Side-chain swaps in a minibinder against a Paenibacillus phosphatase

The target is a protein-tyrosine phosphatase from Paenibacillus.

Target sequence: MAEKSKKSYQALVDNKIFIGGEQDVQSFIEEEKCEVIVDLRAESPDAQLDKEGVVRIHIPLVDKEEGQEKFLKQAVETIVKEAEAGKKVAFHCAAGRSRAGSVAIGTLLALGLSDSVDDAEARIQAIRPEVVVHEKLKKSVAEIFQLDDAKTE

Starting binder sequence: SIYFIAFPMLREYKREVRRRGLTSPAAMRALAEETIARWKRRLRASGEPLSPAEEERMAAHFRRAVEHYISQLQ

This is the structural model for those sequences.
């Protein structure tokens, strides 16, 4: 049959929402035909992609830090809104592990595809095993959704 | 934003499904419409009311989550 290929990024929701690292941006655009690229790296500049038909949205998260509810909320809103409008969306940080994982948790919760931070992380890890979300970021996600504790529910 | 309102709506909805012992999709969909109406009233009375267009997007988003929940119970 077709040659098995290993991709460094994964589809999070159907063929509409993708998660990965900074090395995956070209594949998001060229292979998956994503129209929206959400860049979560606080360390990257505010610059648009030099590619027609693709919008880069920069929402700066700092890895391993607390108090980032506003940017996490903004990222989740953007991803869900664009996907509901029928666009293919990808989001990434540097490695596609903790910051991207925290946004993926929020995305699953917002879509009603998971009921808790821990369940959402487990679902994400099933498709992208390298995802390990820092506790401070999970705490911020739990706060956005008014959950008691990200570790126990 | 409407996407974060749907989460507590869905939690409230699921608790009420369990409390009432609802098992049929028709009853679950009826409760979903009750929940939408209650949240519209609640939000209109709040300091952060939604526009009519935002209310309809909230309702549509919530209904999609309800249909997913119903499908998981089949």
């Amino acid at each position: 049959m077709a040659e098995k290929s290993k991709k460094s990024y994964q589809a999070l929701v159907d063929n509409k929402i993708f998660i990965g690292g900074e090395q995956d941006v070209q594949s998001f655009i060229e292979e998956e035909k994503c129209e929206v690229i959400v860049d979560l790296r606080a360390e990257s500049p505010d610059a648009q992609l030099d590619k027609e038909g693709v919008v880069r949205i920069h929402i700066p998260l700092v890895d391993k830090e607390e108090g980032q509810e506003k940017f996490l909320k903004q990222a989740v809103e953007t991803i869900v809104k664009e996907a509901e409008a029928g666009k293919k969306v990808a989001f990434h940080c540097a490695a596609g592990r903790s910051r991207a994982g925290s946004v993926a948790i929020g995305t699953l919760l917002a879509l009603g595809l998971s009921d808790s931070v821990d369940d959402a992380e487990a679902r994400i890890q099933a498709i992208r095993p390298e995802v390990v979300v820092h506790e401070k970021l999970k705490k911020s996600v739990a706060e956005i959704f008014q959950l008691d504790d990200a570790k126990t529910e | 934003s409407i996407y974060f309102i749907a989460f507590p709506m869905l939690r409230e909805y699921k608790r009420e499904v369990r409390r009432r012992g609802l098992t049929s999709p028709a009853a679950m969909r009826a409760l979903a419409e009750e929940t939408i109406a209650r949240w519209k009233r609640r939000l209109r009375a709040s300091g952060e009311p939604l526009s009519p267009a935002e209310e309809e997007r909230m309702a549509a988003h919530f209904r999609r989550a309800v249909e997913h929940y119903i499908s998981q119970l089949q």

All structures and binding changes here are a model's predictions for each mutant, not measurements.

1. Problem: What is the predicted binding outcome of Tyr3Phe/Arg64Thr in the starting binder? Solution: A reduction. On binder helix 1, Phe3 still rests against target Val80 and Lys81, but lacks the hydroxyl that hydrogen-bonds to target Glu84. On helix 3, Thr64 loses arginine's salt bridge to the same glutamate. Either loss could matter. The starting design remains the incumbent, the best so far and the base for the next mutant.

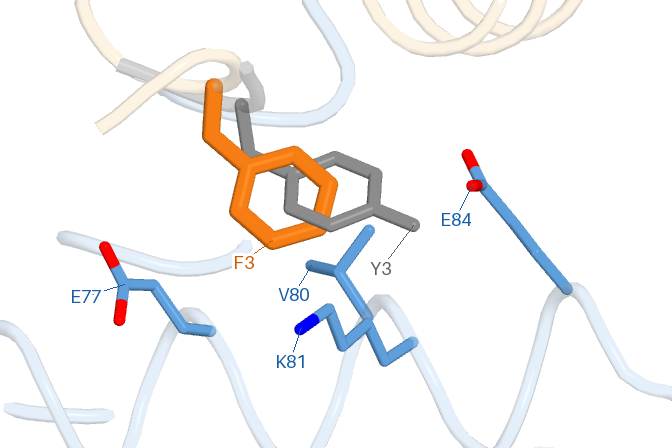
Tyr3Phe, with the old side chain gray, the new one orange, and target Glu77, Val80, Lys81 and Glu84 blue. Here and below, any dashes link polar atoms that lie close in one sampled model; only those that persist from model to model count as bonds in the text.

2. Problem: Is Leu22Ile/Ala65Leu/His68Arg/Gln72Ala predicted to retain, exceed or fall short of the incumbent's binding? Solution: It roughly retains it. Leu65 settles against target Leu111, while Arg68 hydrogen-bonds to that residue's backbone and keeps the contact with target Leu113. Ala72 gives up a glancing touch on target Arg123, and binder loop position 22 stays off the interface. The new contacts bring no net gain, and the swaps are not kept.

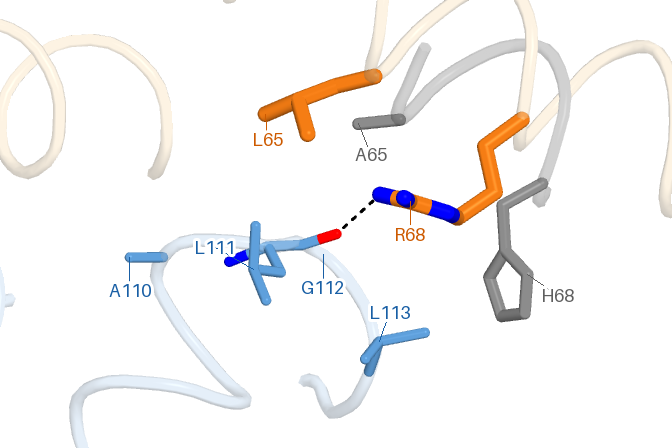
His68Arg and Ala65Leu beside target Ala110, Leu111, Gly112 and Leu113.

3. Problem: What does Leu10Lys/Ala65Leu do to the modelled strength of the complex? Solution: It weakens it. Binder Leu10 lies against target Gly112, whereas Lys10 only grazes target Asp115, and Leu65 finds no steady partner. The binder shifts, bringing its Pro8 and Arg11 to target Gln146 but breaking the bonds from its Lys14 to target Asp115 and from its His61 and Arg64 to target Glu84. Those polar links probably outweigh their replacements.

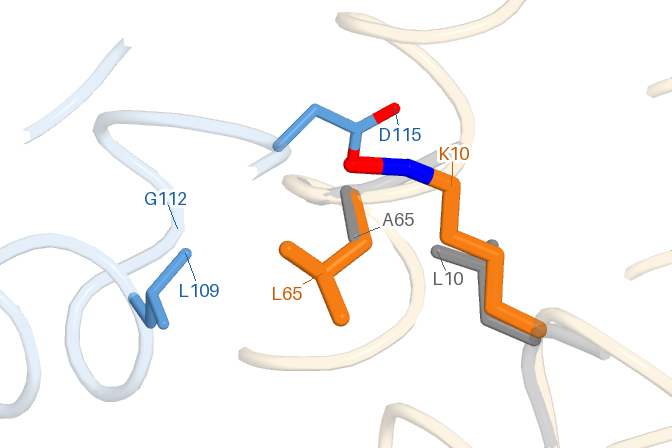
Ala65Leu and Leu10Lys with target Leu109, Gly112 and Asp115, the old binder laid onto the new pose.

4. Problem: Is Ile2Val/Glu48Asp/Ala53Arg/His68Tyr expected to make the binder stickier toward the target? Solution: Yes, likely stickier. Tyr68 keeps histidine's contact with target Leu113, and its longer side chain also touches and hydrogen-bonds to target Asp14. Binder Lys14 gains a hydrogen bond to the backbone of target Gly112. The other three swaps make no steady target contact, so tyrosine is the likeliest contributor, though it is not tested alone. This mutant becomes the incumbent.

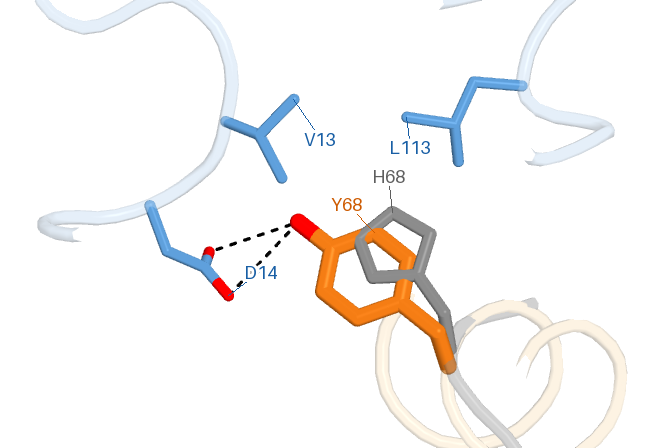
His68Tyr with target Val13, Asp14 and Leu113, the old binder laid onto the new pose.

5. Problem: What is the computed binding outcome of Pro8Ala/Arg64Met? Solution: A large reduction. Met64 still lies against target Glu84 but has no charge for a salt bridge, which suggests that touching this glutamate is not enough. Binder position 8 has no steady partner either way, yet removing its proline could reshape helix 1, where neighbouring Phe7 loses contact with target Asp115.

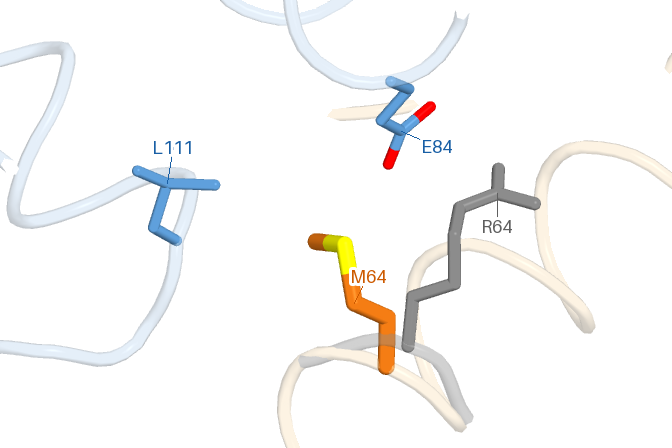
Arg64Met beside target Glu84 and Leu111.

6. Problem: Does Arg11Trp/Lys14Leu match, exceed or fall short of the incumbent's predicted binding? Solution: It falls far short, and the binder cannot be placed reliably. In the incumbent, Arg11 leans on target Asp115, while Lys14 forms a salt bridge with it and bonds to the backbone of target Gly112. Two hydrophobic replacements plausibly leave that acidic loop without suitable partners.

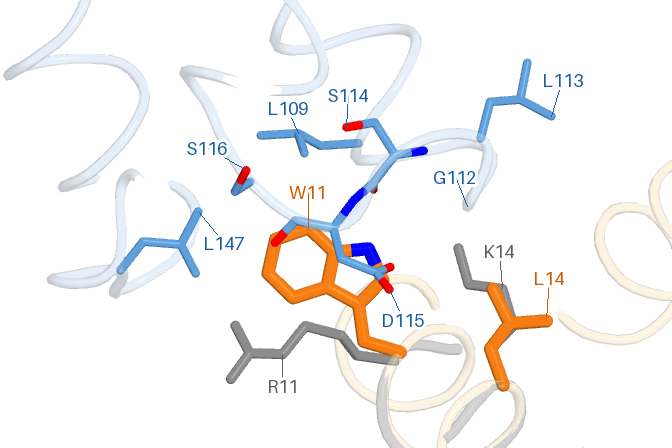
Arg11Trp and Lys14Leu laid onto the earlier pose, near target Gly112, Asp115 and Leu147.

7. Problem: What does Gly47Pro/Glu56Arg do to the predicted strength of the complex? Solution: It strengthens it. Neither binder position, 47 in a loop or 56 in helix 3, steadily touches the target before or after, so contacts do not explain the gain. A stiffer loop or altered surface charge might contribute. Both swaps pass into the new incumbent.

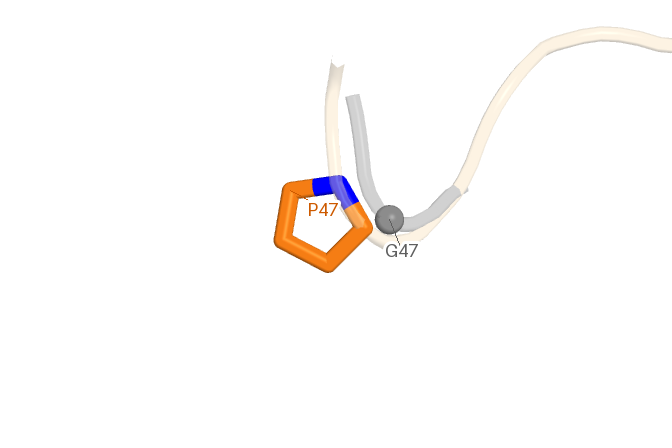
Gly47Pro, with no target residue close enough to draw.

8. Problem: Is Phe4Leu/Phe7Leu predicted to make the binder stickier? Solution: No, likely far less sticky, with no dependable bound arrangement. In the incumbent, Phe4 nestles among target Lys73, Val76, Glu77, Ile144 and Phe145, and Phe7 meets target Leu109, Asp115, Phe145 and Leu147. Leucine is also hydrophobic, so the size and flat shape of one or both rings probably matter.

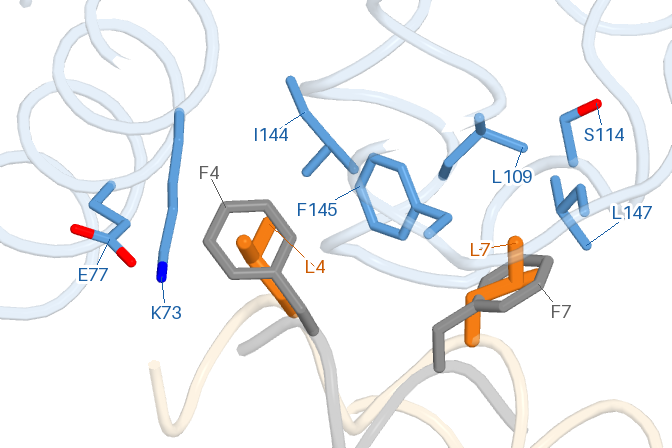
Phe4Leu and Phe7Leu among target Lys73, Glu77, Leu109, Ile144, Phe145 and Leu147.

9. Problem: What binding outcome is predicted for Ser1Asn/Phe7Ile/His61Lys/Tyr68Arg? Solution: A large reduction, and the binder's position becomes uncertain. The swaps remove the Phe7 ring and replace three hydrogen-bonding residues: Ser1, which pairs with target Glu77; His61, with target Glu84 and the Ala110 backbone; and Tyr68, with target Asp14. With so much disturbed, no single swap can take the blame.

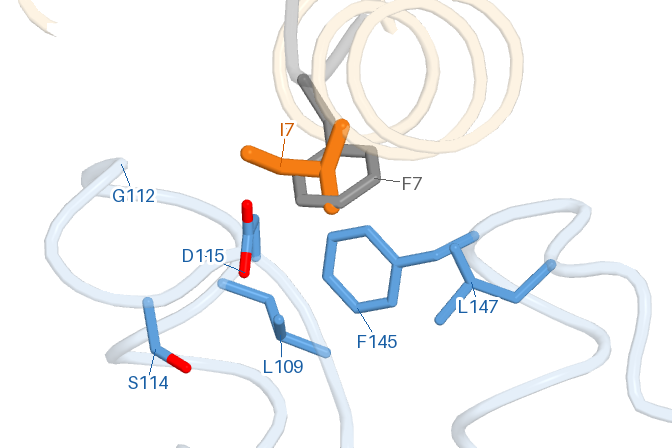
Phe7Ile among target Leu109, Asp115, Phe145 and Leu147.

10. Problem: Does Val2Ile/Pro8Gly/Arg56Ala/Tyr68His retain, exceed or fall short of the incumbent's computed binding? Solution: It falls short. His68 still touches target Leu113 but no longer reaches target Asp14, consistent with a benefit from tyrosine. The other swapped positions lack steady target contacts, though glycine may loosen helix 1. Binder Tyr3 picks up target Glu84, and binder Arg11 moves from target Asp115 to Leu147.

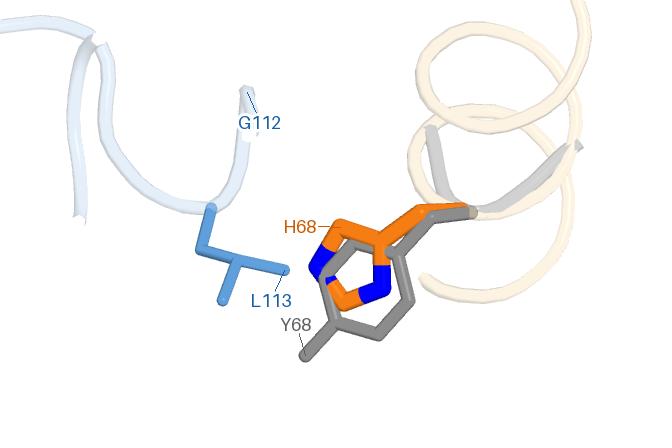
Tyr68His with target Gly112 and Leu113, the old binder laid onto the new pose.

11. Problem: What does Arg53Glu/Tyr68His do to the modelled strength of the complex? Solution: It weakens it greatly. Again His68 keeps target Leu113 but misses Asp14, and binder Arg11 leaves target Asp115. Position 53 on helix 3 has no steady partner. Its new negative charge might be unwelcome opposite several acidic target residues, but the contacts do not establish why this drop is larger than the previous one.

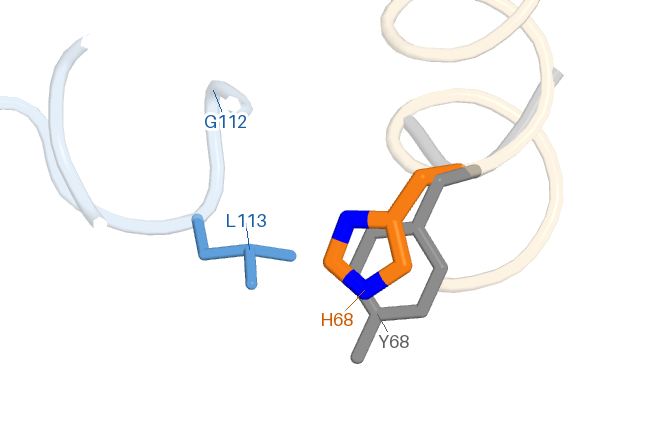
Tyr68His beside target Gly112 and Leu113, with the old binder overlaid on the new pose.

12. Problem: Is Leu10Ala/Arg64Lys expected to make the binder stickier? Solution: No, likely much less sticky. The small Ala10 loses target Gly112, and Lys64 fails to hold target Glu84 despite keeping a positive charge. Arginine's longer reach and broad, flat tip may be what that site needs, though the swaps are not separated. Binder Arg11 and Tyr68 also lose target Asp115 and Asp14, respectively.

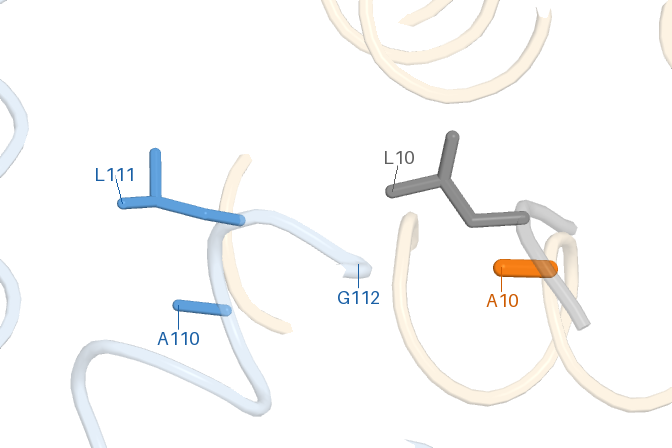
Leu10Ala beside target Ala110, Leu111 and Gly112.

13. Problem: What is the predicted binding outcome of Lys14Arg/His61Arg? Solution: A large reduction, with no trustworthy placement of the binder. The incumbent's Lys14 and His61 each link an acidic side chain to nearby backbone on the target: Asp115 and Gly112 for the first, Glu84 and Ala110 for the second. Arginine's charge suits both acids, so its bulk or geometry is the likelier trouble.

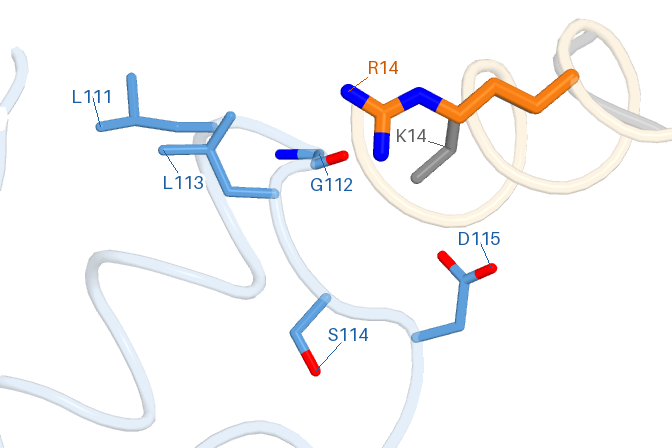
Lys14Arg laid onto the earlier pose, beside target Leu111 through Asp115.

14. Problem: Is Phe4Tyr/Leu10Asp/Ala65Leu/Tyr68Phe predicted to retain, exceed or fall short of the incumbent's binding? Solution: It falls far short. No reliable complex emerges, so any explanation rests on the old contacts. Tyr4 brings a hydroxyl into a largely nonpolar site, Asp10 puts negative charge near target Asp115, and Phe68 lacks the hydroxyl for bonding to target Asp14. Leu65, tolerated in mutant 2, is a less obvious suspect.

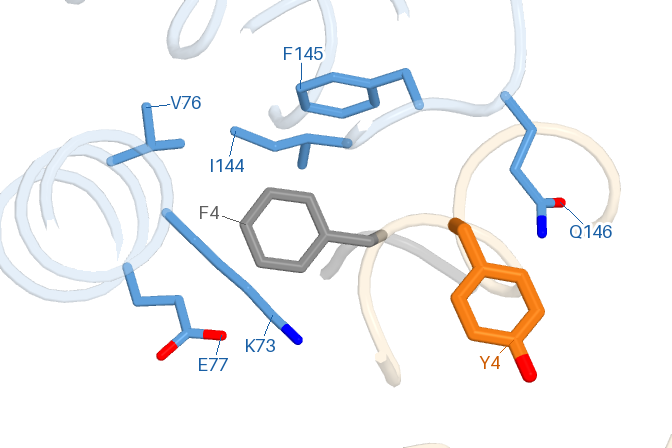
Phe4Tyr among target Lys73, Val76, Glu77, Ile144, Phe145 and Gln146.

15. Problem: What does His61Gln/Tyr68Arg do to the computed strength of the complex? Solution: It weakens it sharply. Gln61 keeps the hydrogen bond to the backbone of target Ala110 but loses Glu84. Arg68 trades target Asp14 and Leu113 for a bond to the Leu111 backbone, and binder Arg11 slips off target Asp115. Backbone bonds apparently cannot make up for the lost side-chain contacts.

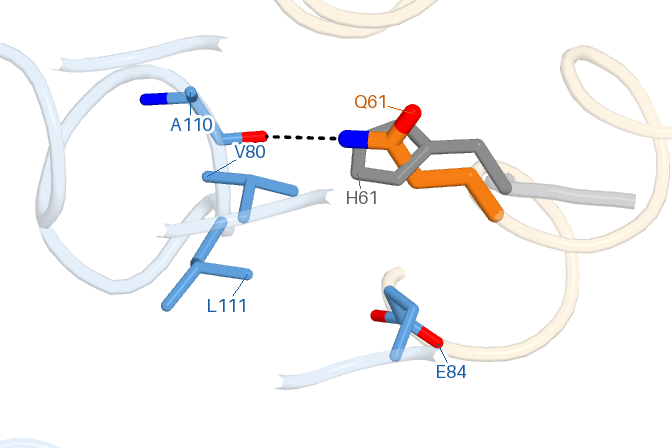
His61Gln near target Val80, Glu84, Ala110 and Leu111.

16. Problem: Is Phe4Met/Tyr68His predicted to make the binder stickier? Solution: No, likely far less sticky. Met4 touches the same five target residues as phenylalanine, though a flexible chain may fill the site less well than a ring. His68 again loses target Asp14, so methionine cannot be blamed alone. Along helix 1, Tyr3 exchanges target Glu77 for Glu84, while Leu10 and Arg11 lose target Gly112 and Asp115.

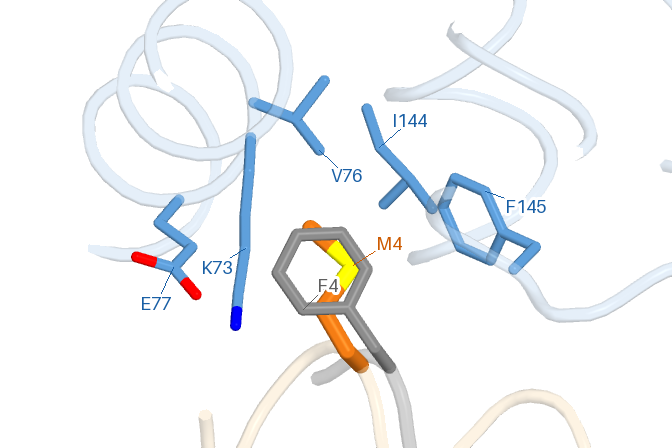
Phe4Met among target Lys73, Val76, Glu77, Ile144 and Phe145.

17. Problem: What is the modelled binding outcome of His61Arg/Tyr68Arg? Solution: A large reduction. Arg61 forms a salt bridge with target Glu84 and keeps the Ala110 backbone bond, while Arg68 holds target Leu113 and bonds to the Leu111 backbone. However, the binder shifts, target Asp14 is released, and binder Arg11 and Arg64 no longer lie against target Asp115 and Glu84. A new salt bridge seems not to compensate for the altered fit.

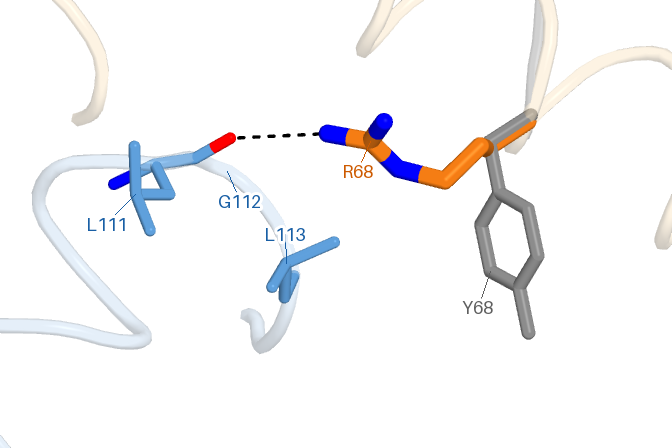
Tyr68Arg with target Leu111, Gly112 and Leu113, the old binder laid onto the new pose.

18. Problem: Does Phe4Tyr/His61Leu retain, exceed or fall short of the incumbent's predicted binding? Solution: It falls far short, leaving the bound arrangement in doubt. The Leu61 side chain cannot make histidine's hydrogen bonds to target Glu84 and Ala110, and the Tyr4 hydroxyl may crowd the site around target Val76 and Phe145. Either or both could be responsible.

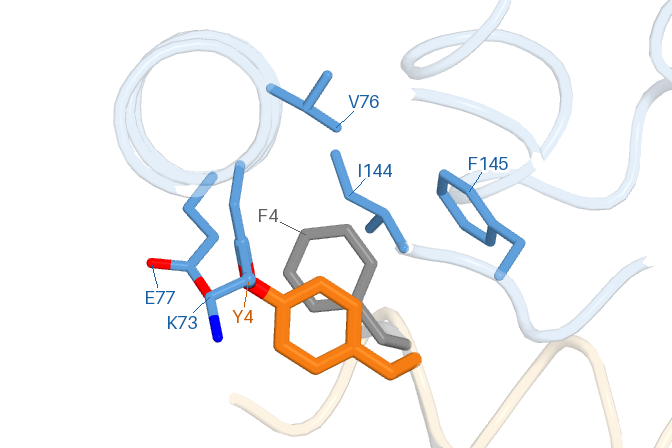
Phe4Tyr beside target Lys73, Val76, Glu77, Ile144 and Phe145.

19. Problem: What does Arg57Glu/Ala59Val do to the predicted strength of the complex? Solution: It strengthens it. Neither helix 3 position has a steady target partner before or after, and binder Leu10 actually loses target Gly112. The contacts therefore do not account for the gain, which may arise within the binder's own fold. This mutant becomes the incumbent.

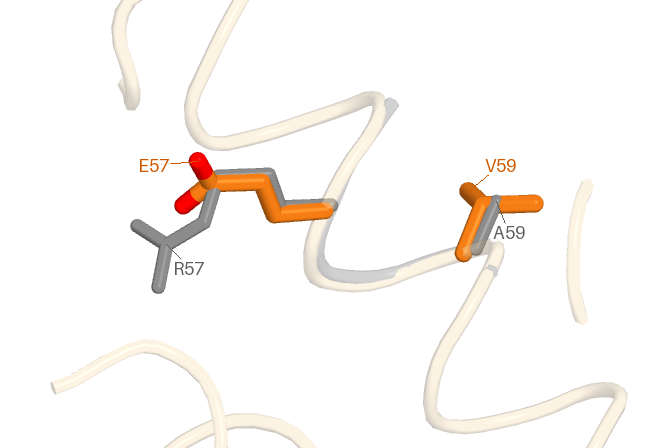
Arg57Glu and Ala59Val, with no target residue close enough to draw.

Mutant 19 is the best design overall and is predicted to bind far better than the start. It carries Ile2Val/Gly47Pro/Glu48Asp/Ala53Arg/Glu56Arg/Arg57Glu/Ala59Val/His68Tyr.

Final binder sequence: SVYFIAFPMLREYKREVRRRGLTSPAAMRALAEETIARWKRRLRASPDPLSPREEREMVAHFRRAVEYYISQLQ

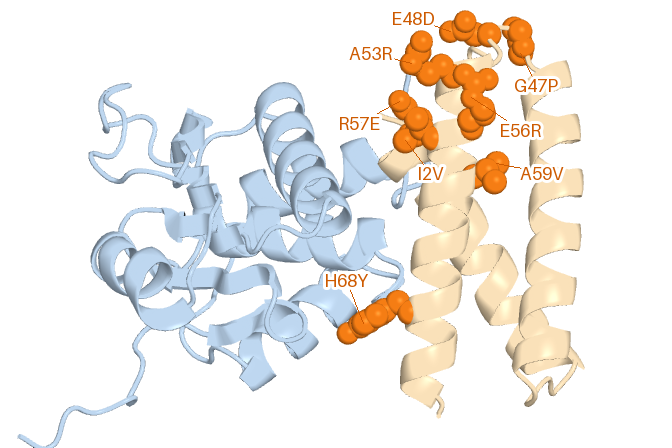
The final complex, with the target pale blue, the binder pale orange and side chains that differ from the start as orange spheres.

On binder helix 1, the predictions favor phenylalanine at positions 4 and 7, covering the hydrophobic surface around target Val76, Leu109, Ile144, Phe145 and Leu147. Beside them, Tyr3 rests on target Glu77, Val80 and Lys81, and the Ser1 backbone bonds to that glutamate. Positively charged Arg11 and Lys14 meet the target loop at Asp115.

On helix 3, they favor polar side chains of a particular reach: His61 to bridge target Glu84 and the Ala110 backbone, Arg64 to form a salt bridge with that glutamate, and Tyr68 to span target Leu113 and Asp14.

They disfavor mutants that remove or hydroxylate the rings at binder positions 4 or 7, strip the partners from target Glu84 or Asp115, or put a charge at binder position 10. Even exchanges between lysine and arginine at the interface appear in mutants with large predicted losses, although every swap here comes with others, so individual preferences remain inferences. Two of the three gains come from positions without steady target contacts, so the predictions favor keeping these interface residues while varying the scaffold behind them.